# Minibinder design against a DsbD domain-containing protein

The target is a protein-disulfide reductase DsbD domain-containing protein from unclassified Paraflavitalea.

Target sequence: MRSYFLLLLVTIGFSTLQAQDKAVNWTANARKIDNKTYEVRIVAEIGNNWHLYSQNAGPDMPAPTVISFNRNPLVLVNGKPKEVGKLITKKEAALDAVVNYYEQRVEFVQVVKLKGKVKTNFTGKVEYTVCNNTRCLPPADYDFTVNIGG

Starting binder: DQEAELLALYKQWKALGLKDRKLHQRAVMSIIFLSRINTGKVPMTEEEKAEVRAEAEEVRRELEAEIAANQ

Folding the sequences together gives this model.
Amino acid sequence: MRSYFLLLLVTIGFSTLQAQDKAVNWTANARKIDNKTYEVRIVAEIGNNWHLYSQNAGPDMPAPTVISFNRNPLVLVNGKPKEVGKLITKKEAALDAVVNYYEQRVEFVQVVKLKGKVKTNFTGKVEYTVCNNTRCLPPADYDFTVNIGG
Amino acid sequence: DQEAELLALYKQWKALGLKDRKLHQRAVMSIIFLSRINTGKVPMTEEEKAEVRAEAEEVRRELEAEIAANQ
Repeated sequence: MRSYFLLLLVTIGFSTLQAQDKAVNWTANARKIDNKTYEVRIVAEIGNNWHLYSQNAGPDMPAPTVISFNRNPLVLVNGKPKEVGKLITKKEAALDAVVNYYEQRVEFVQVVKLKGKVKTNFTGKVEYTVCNNTRCLPPADYDFTVNIGG
Repeated sequence: DQEAELLALYKQWKALGLKDRKLHQRAVMSIIFLSRINTGKVPMTEEEKAEVRAEAEEVRRELEAEIAANQ
């Protein structure tokens, strides 16, 4: 009786669908707050020891969080998202600069208005950077879609 | 002094009006992390220090190349 061992080349996928300990986890949702008025919340859950920079990261900081919305002629967008979280402001003497960032959690809140009684999606992108005390991850994008109306 | 040299190159690169969001961020953060090594105010392992120095050296090369290409 001969035993054959099939050597399977298993490509170990480093990408799984399981949640990993990530520096940041993004979600987005919308809720109706008034007739034709919706609140869009883009939420960052920030891992321990990681920092996410504010949209107003500092006058000399090149890596602010940038939130952009795709044009939708059914949706009126005024101003920039408001930040909801505990802002941390730190002086970085090496650059004679002040930096603004978040730990743990921050929400970016945008109020939008629909034109008429319609259902549509509202989409956009968050360009962001997270750093710890010794390194930064490469700049990254979070693309979001939320449904509004109905 | 790697921090001082990188800061000088960064200022030169920035003064040329060159635009590269990723390189700009890498340069700024490398200067900050090198300062943390030099001051000792943030605990770092020797492996973490080596990673900071290696990234800062790569940023130095990229800044020099862009400066040279635009002079």

Nothing here has been assayed: all structures and effects on binding are model predictions.

## Binder helices 1 and 2

Carrying Y10R and V28P, the binder is predicted to bind far worse than the starting design, which is the current lead. Binder Val28 lies against target Met61, Pro62 and Leu95, while Tyr10 on helix 1 only grazes Leu95. The variant cannot be placed reliably on the target. Proline probably disrupts helix 2, though the arginine may contribute, and neither change is kept.

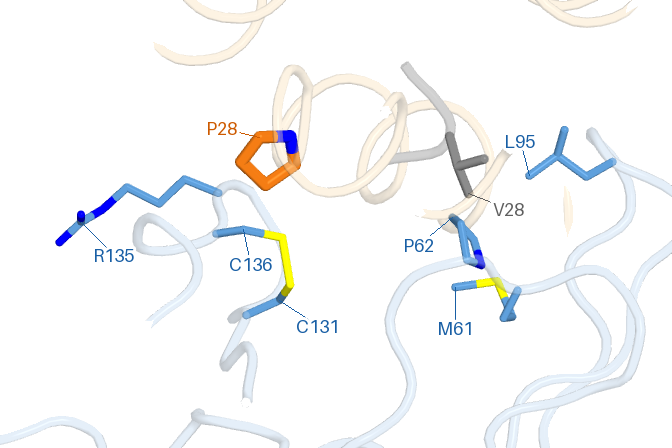
V28P laid onto the earlier pose near target Met61, Pro62 and Leu95, with the old side chain gray, the new one orange and target residues blue. Dashes in these pictures mark polar contacts in a single prediction; some don't hold up in repeat predictions, and the text doesn't count them.

Benchmarked against the current lead, the F33V variant ranks about equally for predicted binding. Binder Phe33, on helix 2, covers the target loop from Asn133 to Cys136. Valine reaches only Thr134, but binder Met29 and Arg36 add contacts with that loop, which may compensate. The lead keeps Phe33.

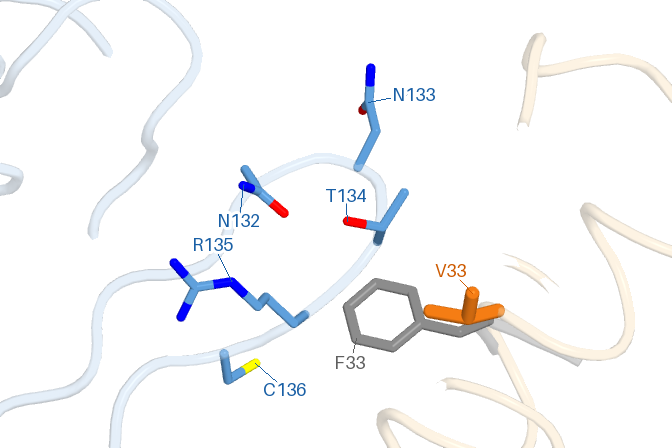
F33V beside target residues Asn132 to Cys136.

In the L7M variant, modeled recognition of the target is about equal to that of the current lead. Both side chains merely brush target Ala94 and Leu95 from helix 1, so there seems little to gain or lose. Leu7 stays.

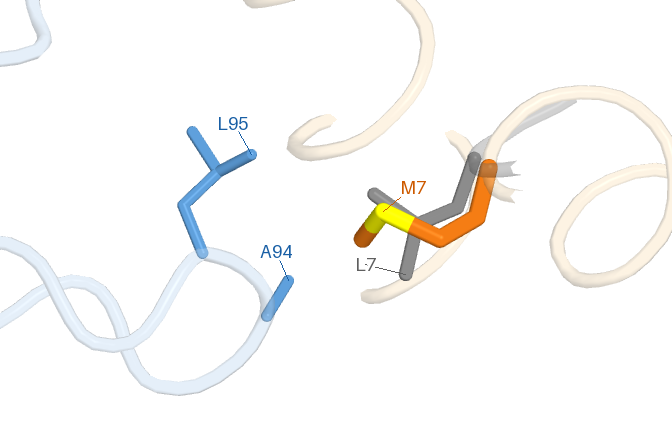
L7M near target Ala94 and Leu95.

The next design pairs R21V with F33Q, which appears to impair predicted binding. On helix 2, Val21 trades the arginine's hydrogen bond to the target Pro64 backbone for contact with Val66 and Glu127. Gln33 holds only Arg135 and Cys136 of the target loop. The pose shifts and binder Arg36 loses its salt bridge to target Glu92. Neither change can be singled out, and both are dropped.

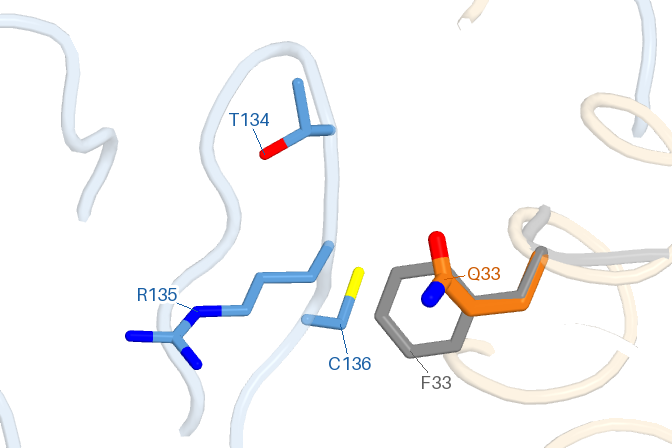
F33Q near target Thr134, Arg135 and Cys136, with the old binder laid onto the new pose.

When it comes to I32N with R36L, predicted binding gets far worse. In the current lead, binder Ile32 rests on target Glu92 and Leu95, while Arg36, further along helix 2, pairs with Glu92 and hydrogen-bonds to the Asn133 backbone. The variant has no dependable pose. Removing a nonpolar contact and a hydrogen-bond donor together may be too much, and the lead stands.

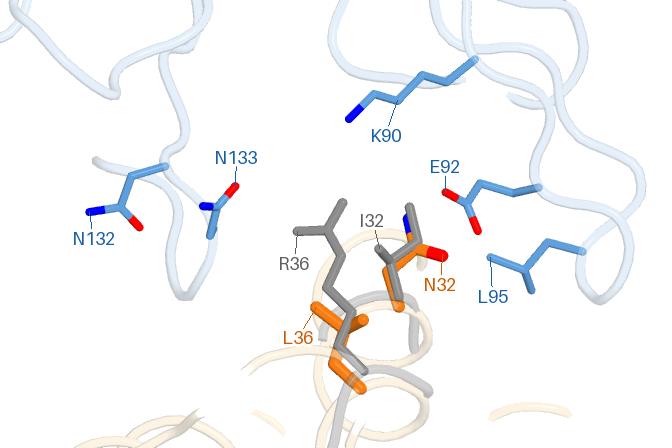
I32N and R36L near target Lys90, Glu92, Leu95 and Asn133.

## The middle of binder helix 2

With V28F and R36N, the binder is expected to bind far better than the current lead. Phe28 keeps valine's contacts with target Met61, Pro62 and Leu95 and extends to Asp60, Ala97 and Val99, apparently filling a largely hydrophobic patch. Asn36 preserves the hydrogen bond to the target Asn133 backbone, giving up both the Glu92 salt bridge and a like-charge approach to target Lys90. The pair is carried forward, though this design cannot divide the credit.

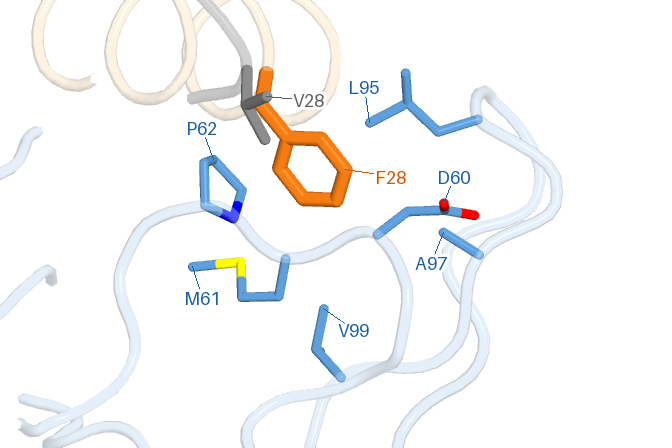
V28F among target Asp60, Met61, Pro62, Leu95, Ala97 and Val99.

Set against the current lead, the M29F variant ranks higher for predicted binding. Binder Met29 touches target Cys131 and Cys136. Phenylalanine keeps both and adds Tyr53, Met61 and Ala63, suggesting that a broad ring fits this nonpolar pocket more fully. Binder Gln25 also gains a hydrogen bond to the target Pro62 backbone. Phe29 joins the lead.

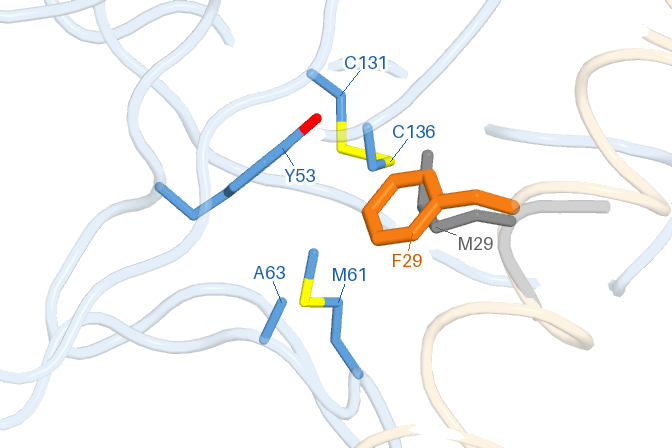
M29F among target Tyr53, Met61, Ala63, Cys131 and Cys136.

In the F29I variant, predicted recognition is far poorer than in the current lead. Isoleucine reaches only target Cys136, and the binder's Gln25 hydrogen bond disappears. Being hydrophobic is evidently not enough: the short, branched side chain probably leaves the pocket underfilled. Phe29 stays.

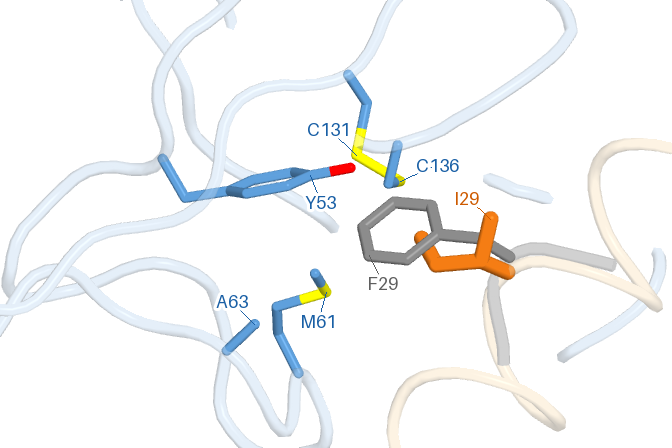
F29I near target Tyr53, Met61, Ala63, Cys131 and Cys136.

Modeled next are R21A and F29K, which appear to weaken binding. Binder Arg21 now only skims the target, and alanine makes no lasting contact. Lys29 retains the target's two cysteines and hydrogen-bonds to Tyr53, but loses Met61 and Ala63. A charge in this pocket is a plausible cost, though it is not tested alone. Both changes are discarded.

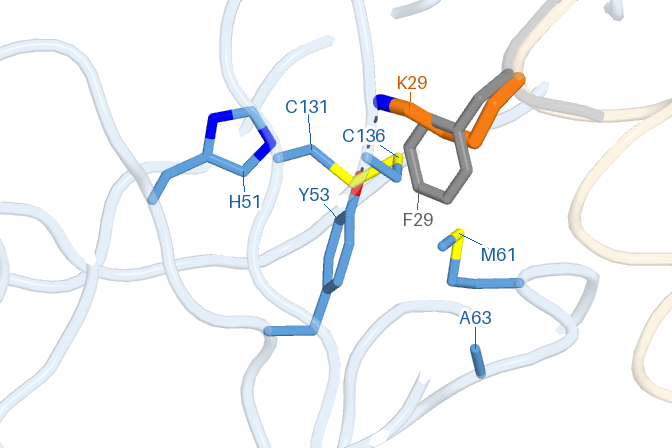
F29K near target His51, Tyr53, Met61, Ala63, Cys131 and Cys136.

## The target loop around Thr134 and the adjoining pocket

As for F33S with S35M, predicted binding gets far worse. Ser33 replaces the ring's broad cover of the target loop with a hydrogen bond to the Thr134 backbone. Binder position 35 stays marginal, brushing target Glu92 instead of Ala94. The lost cover seems the likelier cause, and neither change is kept.

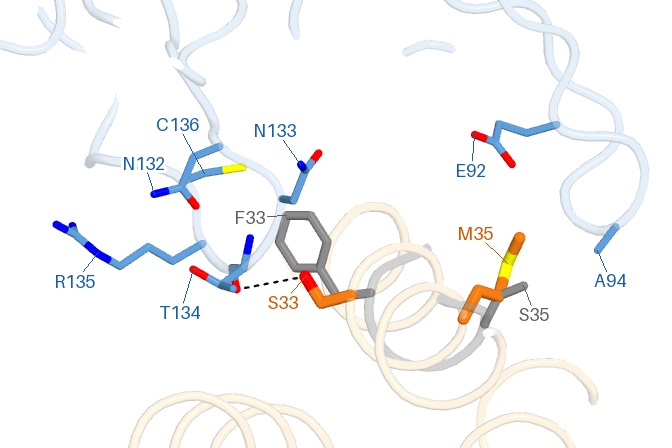
F33S and S35M near target Glu92, Ala94 and Asn132 to Cys136.

Carrying F29Y and F33E, the binder is predicted to be greatly impaired relative to the current lead. Tyr29 hydrogen-bonds to target Tyr53 but loses Ala63, and Glu33 touches only target Thr134 and Arg135. Binder Glu48 and Val52, on helix 3, come away from Thr134. New polar bonds from binder Arg21 apparently cannot compensate, and the lead stands.

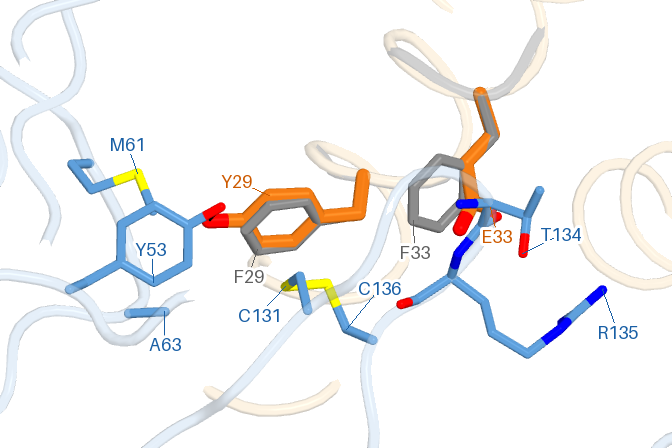
F29Y and F33E near target Tyr53, Met61, Thr134, Arg135 and Cys136, with the old binder laid onto the new pose.

Benchmarked against the current lead, the variant with H24M and F33S ranks far lower for predicted binding. Met24, on helix 2, sits against target Pro62 as histidine does. Ser33 again makes just its hydrogen bond to the target Thr134 backbone, and helix 3 loses hold of that residue. Serine is common to two poor designs, which implicates it without isolating it. Both changes are dropped.

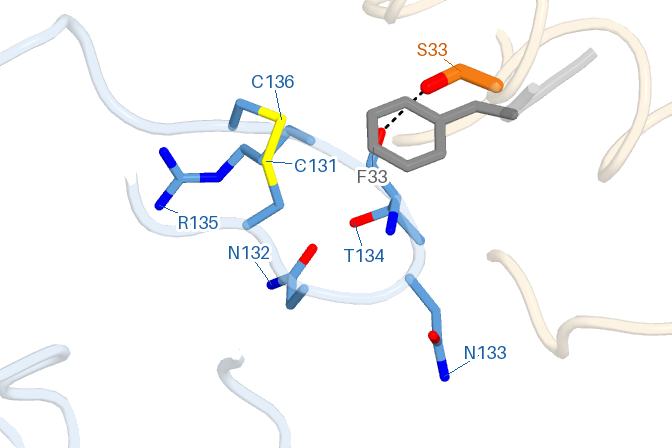
F33S beside target residues Cys131 to Cys136.

With E48M and V52T, modeled recognition is about equal to that of the current lead. Both original helix 3 residues lean on target Thr134; Met48 makes no stable contact and Thr52 only a faint one. Those contacts may be worth little, or a new salt bridge from binder Arg21 to target Glu127 may offset their loss. The lead is unchanged.

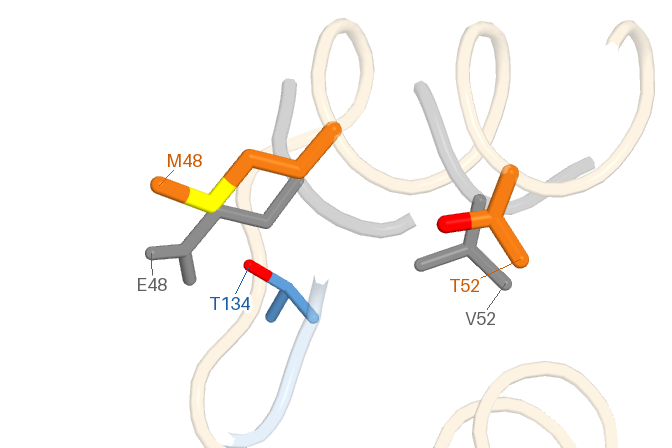
E48M and V52T near target Thr134.

Modeled on its own, F33Q appears to impair binding. Glutamine touches only target Thr134, and binder Lys14 loses a salt bridge to target Asp60, although Arg21 gains one to target Glu127. Valine had equally limited reach without a penalty in an earlier background, so this position may need nonpolar character more than size. Phe33 stays.

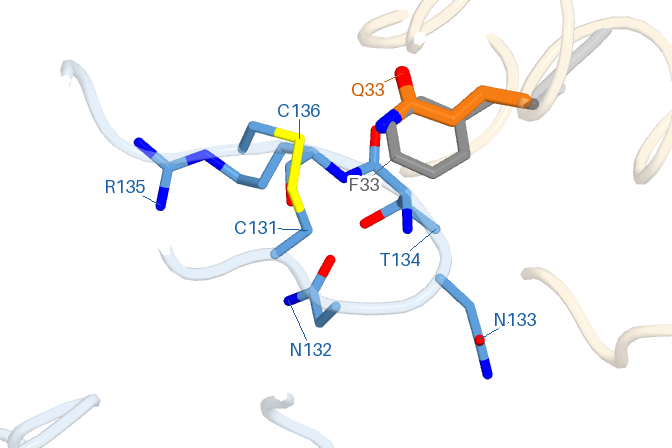
F33Q beside target residues Cys131 to Cys136.

When F29Y is made alone, predicted binding gets far worse. Tyrosine keeps most of phenylalanine's contacts and hydrogen-bonds to target Tyr53, but loses Ala63. Binder Gln25 and Val52 also lose their holds on the target Pro62 backbone and Thr134. The pocket may be unable to take the hydroxyl without displacing the ring. This change could by itself explain the F29Y and F33E result, and it is not kept.

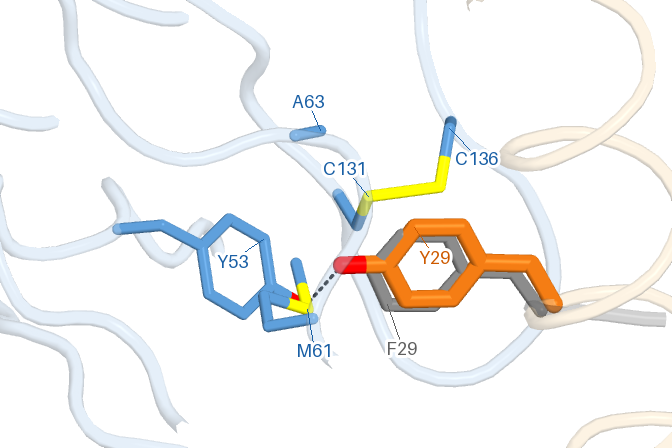
F29Y among target Tyr53, Met61, Ala63, Cys131 and Cys136.

## Binder helix 3 and the helix 2 face

Carrying V52Q, the binder is predicted to bind better than the current lead. Valine simply rests against target Thr134, whereas the longer glutamine hydrogen-bonds to its backbone. Binder Phe29 also gains contact with target Thr129. The amide likely secures the loop from helix 3 while Phe33 still covers it, and Gln52 is carried forward.

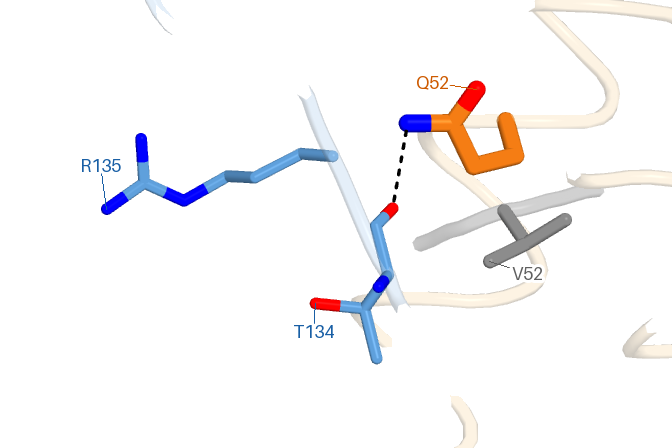
V52Q near target Thr134 and Arg135.

Compared with the current lead, the F28V variant ranks far lower for predicted binding. Valine still meets target Met61, Pro62 and Leu95 but falls short of Ala97 and Val99. This reversal isolates binder position 28 and suggests that the ring supplied much of the earlier gain from V28F with R36N. Phe28 stays.

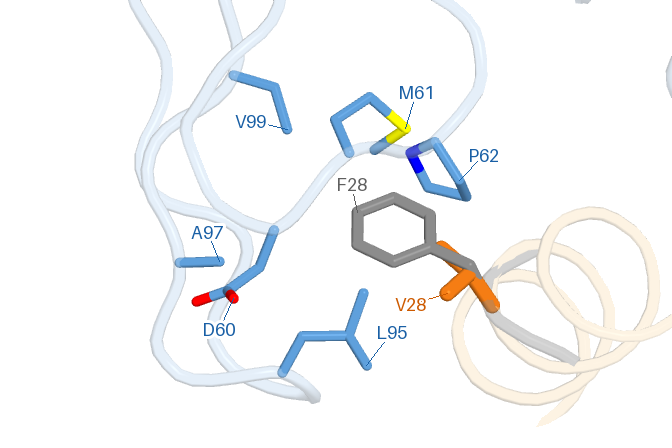
F28V near target Met61, Pro62, Leu95, Ala97 and Val99.

In the variant with S35Q and N36D, predicted recognition is poorer than in the current lead. Gln35 remains peripheral, grazing target Glu92 and Ala94. Unlike asparagine, Asp36 has no side-chain hydrogen to donate, and the bond to the target Asn133 backbone is lost; its charge may also repel Glu92. That is a plausible cause, but the changes are not separated, and neither is kept.

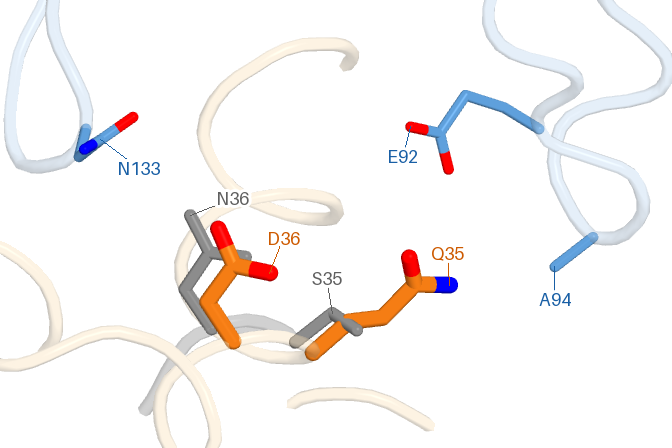
S35Q and N36D near target Glu92, Ala94 and Asn133.

## The whole interface

The best design carries V28F, M29F, R36N and V52Q. It is predicted to bind far better than the starting design, with a confidently modeled interface.

Final binder: DQEAELLALYKQWKALGLKDRKLHQRAFFSIIFLSNINTGKVPMTEEEKAEQRAEAEEVRRELEAEIAANQ

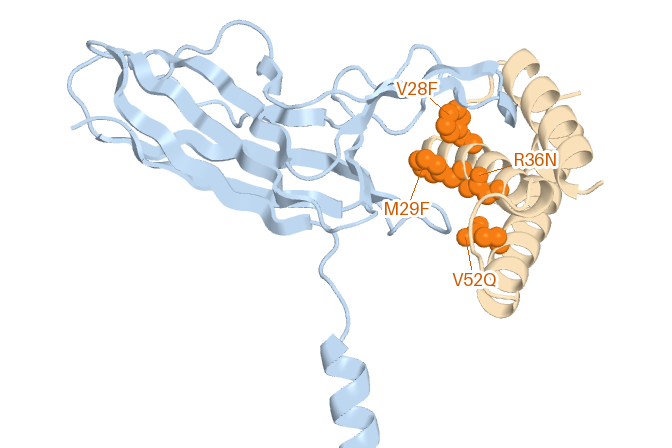
The final complex, with the target pale blue, the binder pale orange and side chains that differ from the start as orange spheres.

The predictions favor a nonpolar face on binder helix 2. Phe28 spans target Met61, Pro62, Leu95, Ala97 and Val99, and Phe29 fills the pocket by target Tyr53, Ala63, Cys131 and Cys136. Binder position 33 needs a nonpolar side chain over the Thr134 loop, with phenylalanine retained and valine tolerated in the starting background. Binder Ile32 adds contact with target Leu95, though it is never changed alone.

Around this core, the predictions favor neutral amides that bond to the target backbone: binder Gln25 to Pro62, Asn36 to Asn133 and Gln52 to Thr134. They argue against valine at binder position 28, isoleucine or tyrosine at 29, and polar residues at 33. Proline at 28, lysine at 29 and aspartate at 36 also look unfavorable, on the weaker evidence of paired changes. On this target, a new hydrogen bond is not predicted to repay disturbing a well-seated ring.